Designing a minibinder against protein-L-isoaspartate O-methyltransferase

The starting design is an 87-residue minibinder that lays its only strand alongside the N-terminal strand of the target, protein-L-isoaspartate O-methyltransferase. The binder's third helix covers that pairing, and its fourth reaches toward nearby target helices and loops. All structures and outcomes here come from computation and remain untested by experiment.

Target: MIIFVMIDPKVLDVMKKVKREDFLPDEYKKYAKADEPIPIGYGQTNSQPTTVAIMTTALDVKPHHKVLEVGTGSGWQAAILSKLARKVITIERIPELYRRAKNKLKNYKNVKVVLGNGYYGYKEEAPYDRIIVTAAARTIPKPLVEQLKDDGKMVIPVGTGVQRLLVVNKKGVIKDLGLFRFVPLHES

Starting design: MSKEEARRRIREALPRIEEALERGNSKEARRILAEAMGLSPDPTEEEFKKRVEEYLNKELAEKIRKLLRKNFSKQKGGLFEFKYVEE

Each round makes one or more replacements in the binder and compares the variant with the running best, initially the starting design.

What does Ala61His do in the fourth helix, where alanine just grazes target Ile2?

Result: Predicted binding is weaker. The variant has no reliable placement on the target, perhaps because an imidazole ring needs more room than a methyl group.

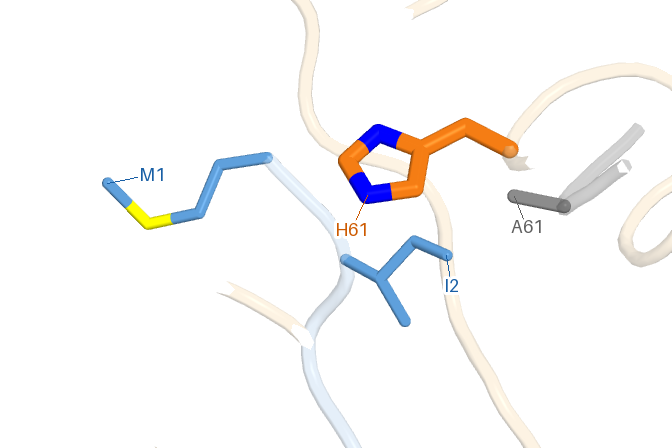
Ala61His near target Met1 and Ile2, with the old side chain gray, the new one orange and target residues blue. Each close-up shows one of several predicted models, with close polar atoms joined by dashes; a bond that most other predictions lack is treated as absent in the text.

Phe82, on the binder's strand, rests against target Ile2 and Phe4. How does Phe82Lys fare?

Result: The replacement is predicted to be damaging, and the binding mode becomes uncertain. A flexible, charged chain is probably a poor substitute for a ring against two hydrophobic residues.

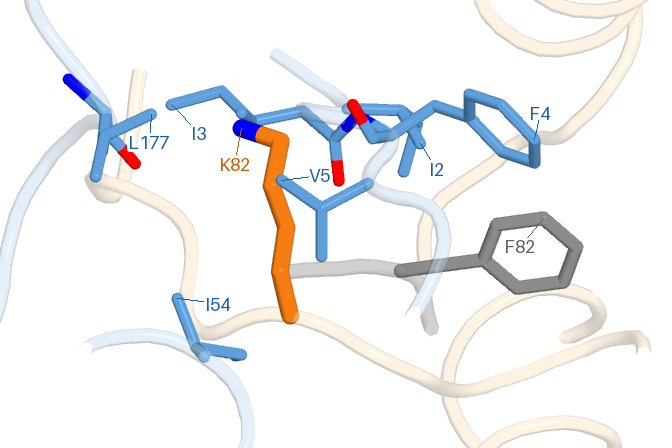
Phe82Lys, overlaid on the earlier pose, beside target Ile2 and Phe4.

Its neighbor Glu81 hydrogen-bonds backbone to backbone with target Val5 and lies against Val5, Thr50 and Ile54. What follows from Glu81Arg?

Result: Predicted affinity falls, with no dependable pose. Arginine's greater length or opposite charge may fit badly in this largely nonpolar spot.

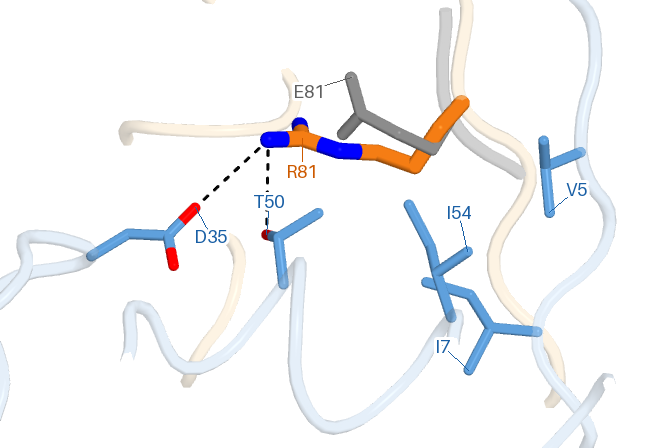
Glu81Arg with target Val5, Thr50 and Ile54.

In the third helix, Phe48 contacts target Phe4. What is the effect of Phe48Asn?

Result: The modelled interface deteriorates, and the binder's position is left in doubt. Small, polar asparagine presumably cannot cover the target's ring as another aromatic can.

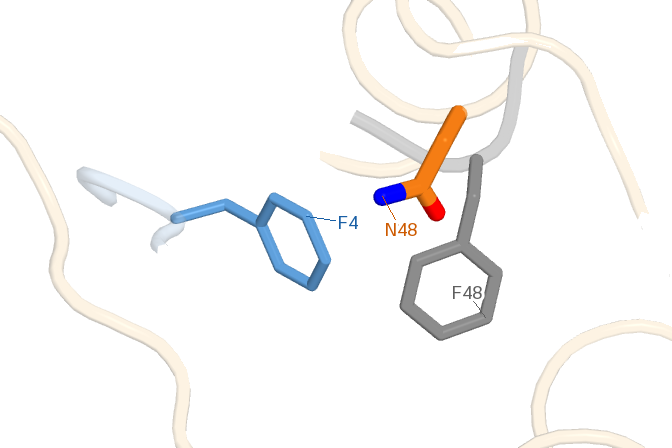
Phe48Asn, overlaid on the earlier pose, next to target Phe4.

Lys49 also leans on target Phe4 from that helix, while Glu81 still meets target Val5, Thr50 and Ile54. What about Lys49Glu + Glu81Asp?

Result: Together they give weaker predicted binding and no convincing complex. Both shorten the carbon chain available for packing, but either could be responsible.

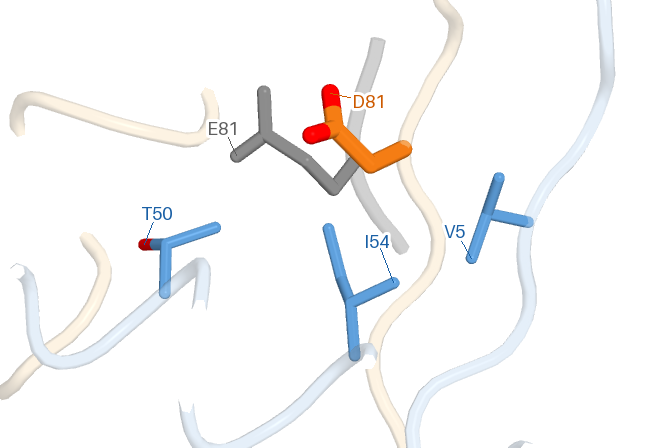
Glu81Asp with target Val5, Thr50 and Ile54.

Lys83, on the strand, pairs its backbone with target Ile3, hydrogen-bonds to the backbone of target Leu179 and touches target Phe180. How does Lys83Gln compare?

Result: Predicted binding is stronger, and this variant becomes the running best. Gln83 gives up the Leu179 bond, keeps the strand pairing and packs against target Ile3, Ile54 and Phe180. Binder Arg30 also gains contact with target Phe4 and Met6. A neutral amide probably settles among these hydrophobic residues more easily than a charge does.

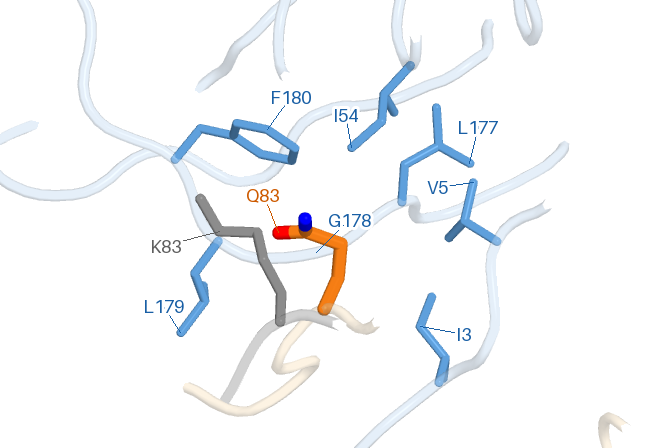
Lys83Gln among target Ile3, Ile54, Leu179 and Phe180.

Phe72 extends from the fourth helix to target Leu12, Met15, Pro49 and Ala53. What happens with Phe72Lys?

Result: Predicted affinity falls sharply, and no trustworthy pose emerges. The ring appears to fill a hydrophobic hollow, where burying a lysine would be costly.

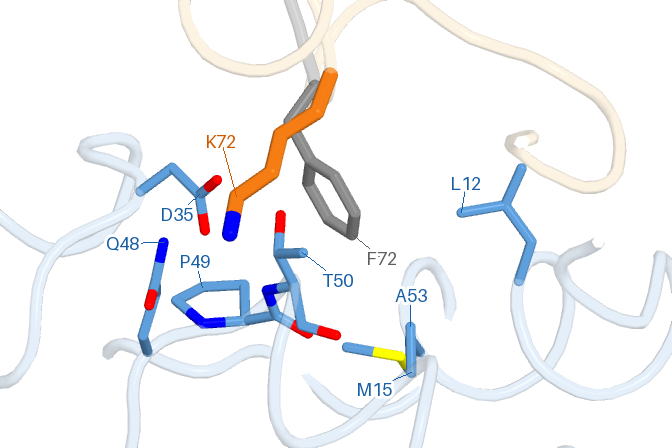
Phe72Lys, overlaid on the earlier pose, amid target Leu12, Met15, Pro49 and Ala53.

Just past the strand, Val85 forms a backbone hydrogen bond with target Met1 and touches target Ile3 and Asp176. Where does Val85Ala lead?

Result: The modelled interface improves, so the replacement joins Lys83Gln in the running best. Ala85 keeps the Met1 bond, packs on target Met1 and Ile3, and adds a hydrogen bond from its backbone to target Arg164. Binder Phe72 and Glu87 pick up target Thr50 and Leu179 respectively, while Arg30 loses target Phe4 and Gln83 stops packing on target Ile3. The smaller side chain may let the backbone come closer.

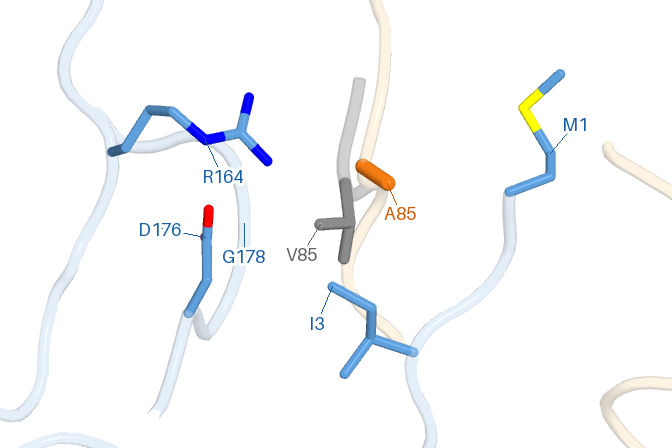
Val85Ala with target Met1, Ile3, Arg164 and Asp176.

Arg69, in the fourth helix, rests on target Asp35, with which it formed a salt bridge in the starting design. How does Arg69Ile turn out?

Result: It is predicted to be severely damaging, leaving the docking unresolved. A branched hydrocarbon offers an acidic loop neither charge nor hydrogen bonds, which may explain the loss.

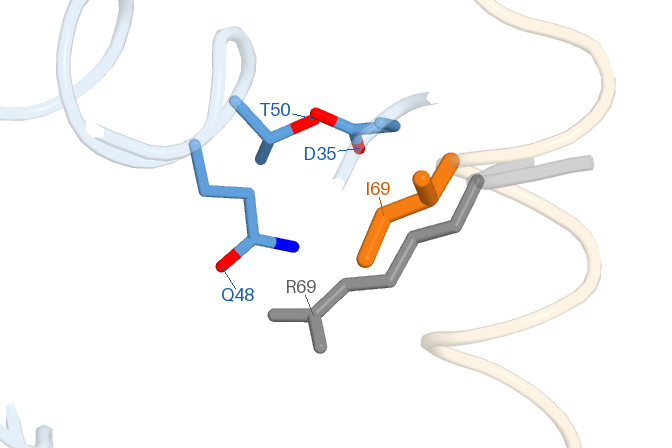
Arg69Ile near target Asp35, Gln48 and Thr50.

Leu56, in the loop between the third and fourth helices, only brushes target Ile2. What comes of Leu56Tyr?

Result: Predicted binding is much weaker, with no clear pose. So faint a contact does not explain this; tyrosine might disturb the binder's own packing.

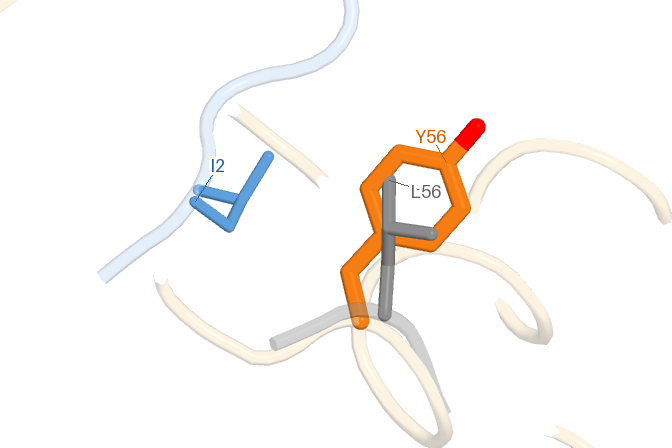
Leu56Tyr, overlaid on the earlier pose, near target Ile2.

Ala85 now touches target Met1 and Ile3, and its backbone bonds to target Met1 and Arg164. What does Ala85Lys change?

Result: Predicted affinity falls. Lysine retains the Met1 and Ile3 contacts but loses the Arg164 bond. Valine lacked that bond too, suggesting that it depends on a small side chain, and lysine may also repel the arginine.

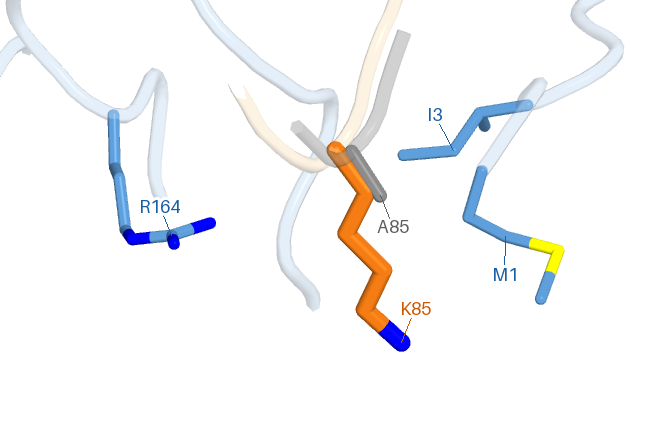
Ala85Lys with target Met1, Ile3 and Arg164.

Helical Lys49 lies on target Phe4, and the terminal Glu87 on target Leu179. How does Lys49Leu + Glu87Gln perform?

Result: The modelled interface deteriorates greatly, and the binder cannot be placed with confidence. The pair alters the shape beside target Phe4 and removes a negative charge from the tail, but the two effects cannot be separated.

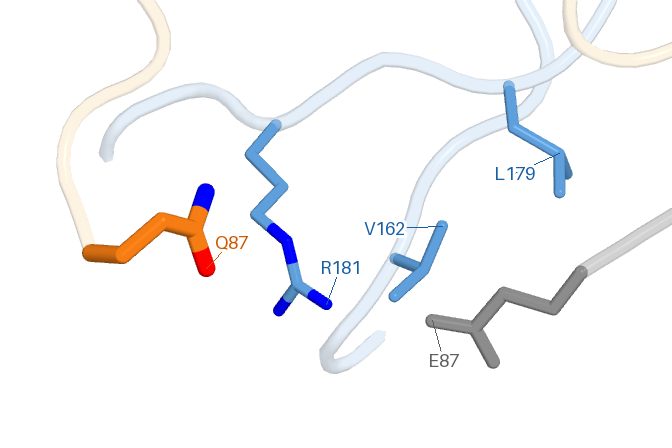
Glu87Gln, overlaid on the earlier pose, near target Val162, Leu179 and Arg181.

Glu53, in the third helix, skims target Ile2, Ile3 and Phe4. Glu81 pairs with target Val5 and contacts target Thr50 and Ile54. What is the effect of Glu53Gln + Glu81Ser?

Result: The pair is predicted to be advantageous, and both replacements enter the running best. Gln53 packs against target Met1, while Ser81 keeps only the backbone pairing. Binder Arg30 regains target Phe4, Val52 reaches target Ile2, and Phe72 loses target Ala53. Shedding charge beside a hydrophobic strand may help, which would fit the setbacks with arginine and aspartate at 81, though neither replacement can be credited alone.

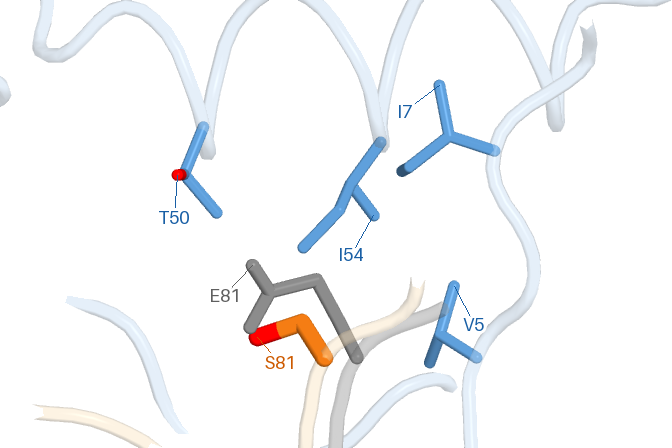
Glu81Ser with target Val5, Thr50 and Ile54.

Just before the strand, Leu79 bonds backbone to backbone with target Ile7 and nestles against target Ile7 and Leu12. What does Leu79Gln bring?

Result: Predicted affinity drops steeply. Gln79 keeps the same contacts and binder Phe72 gains target Leu12, although the backbone of binder Ser73 loses its hydrogen bond to target Lys16. The contacts alone hardly explain so large a fall; an amide probably matches these aliphatic partners less well than leucine.

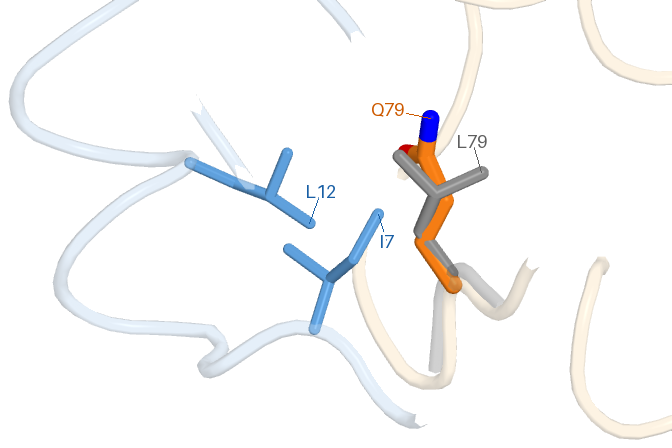
Leu79Gln against target Ile7 and Leu12.

In the same loop, Gly77 makes glancing contact with target Leu12. With Leu79 again starting on target Ile7 and Leu12, how does Gly77Pro + Leu79Gln fare?

Result: Predicted binding is far weaker, and the pose is uncertain. Proline could strain the loop, but Leu79Gln alone already causes a large loss, so its share is unknown.

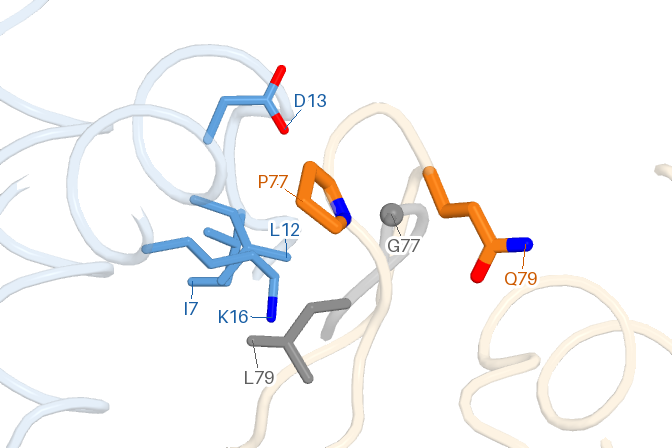
Gly77Pro + Leu79Gln, overlaid on the earlier pose, near target Ile7, Leu12 and Lys16.

At the binder's tip, Glu87 still rests on target Leu179. What follows from Glu87Arg?

Result: The modelled interface deteriorates. Arg87 finds no lasting partner. Binder Glu86 trades its hydrogen bond to the backbone of target Met1 for a salt bridge with target Arg164, and Ala85 loses its bond to that arginine. Reversing the charge seems to rearrange the tail, at a cost the new bridge does not repay.

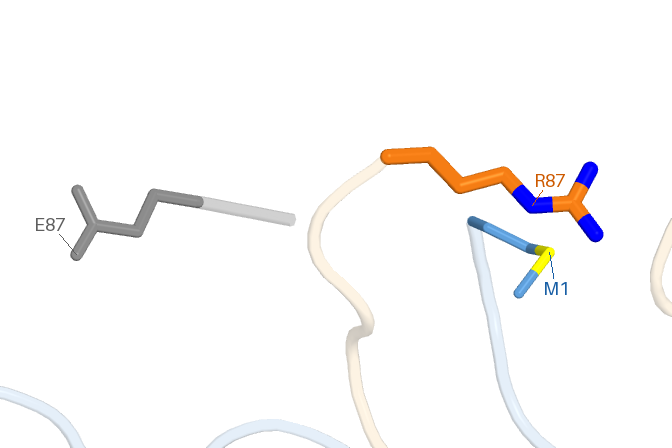
Glu87Arg near target Met1, with the old binder overlaid on the new pose.

Next door, Glu86 touches target Met1 and hydrogen-bonds to its backbone. What does Glu86Asp do?

Result: The replacement is predicted to be tolerated, with essentially no change, and the running best stays as it is. The shorter Asp86 only grazes target Met1 and Leu179, suggesting that the lost bond contributes little.

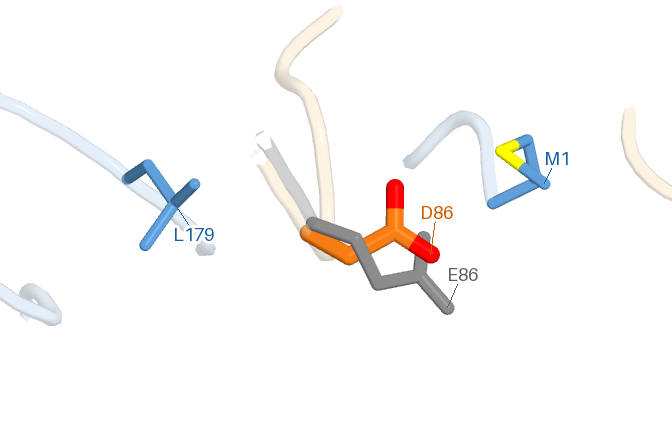
Glu86Asp with target Met1 and Leu179.

The overall best design carries Glu53Gln + Glu81Ser + Lys83Gln + Val85Ala. Its predicted binding is far stronger than that of the starting design, and its interface is modelled with confidence.

Final design: MSKEEARRRIREALPRIEEALERGNSKEARRILAEAMGLSPDPTEEEFKKRVQEYLNKELAEKIRKLLRKNFSKQKGGLFSFQYAEE

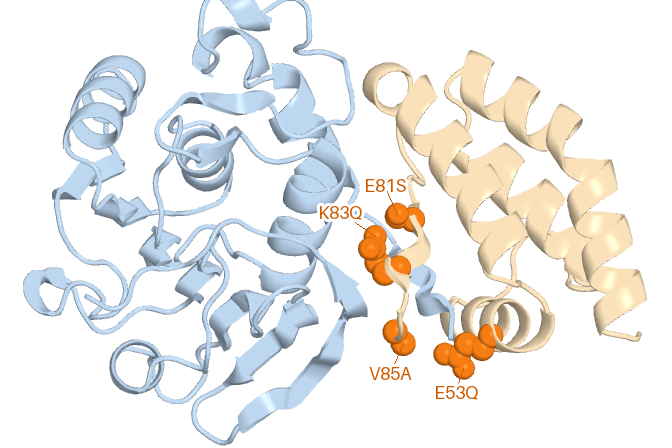
The final complex, with the target pale blue, the binder pale orange and side chains that differ from the start as orange spheres.

The predictions favor a binder whose residues 79 to 85 pair along target Met1 to Ile7, with hydrophobic side chains covering the target's nonpolar surface. That means phenylalanine at binder positions 48 and 82 against target Phe4, leucine at 79 against target Ile7 and Leu12, and phenylalanine at 72 by target Pro49 and Thr50. Arginine is preferred to isoleucine at 69, facing target Asp35.

Elsewhere they favor neutral or small residues: glutamine at 83 beside target Ile54 and Phe180, alanine at 85 near target Arg164, and glutamine at 53 together with serine at 81. Position 86 accepts either acid, while glutamate at 87 is best kept, as is Lys49, though it is only tested in pairs. The changes to avoid are polar or charged residues at the hydrophobic anchors, bulky rings at 56 and 61, and positive charge at 81, 85 or 87.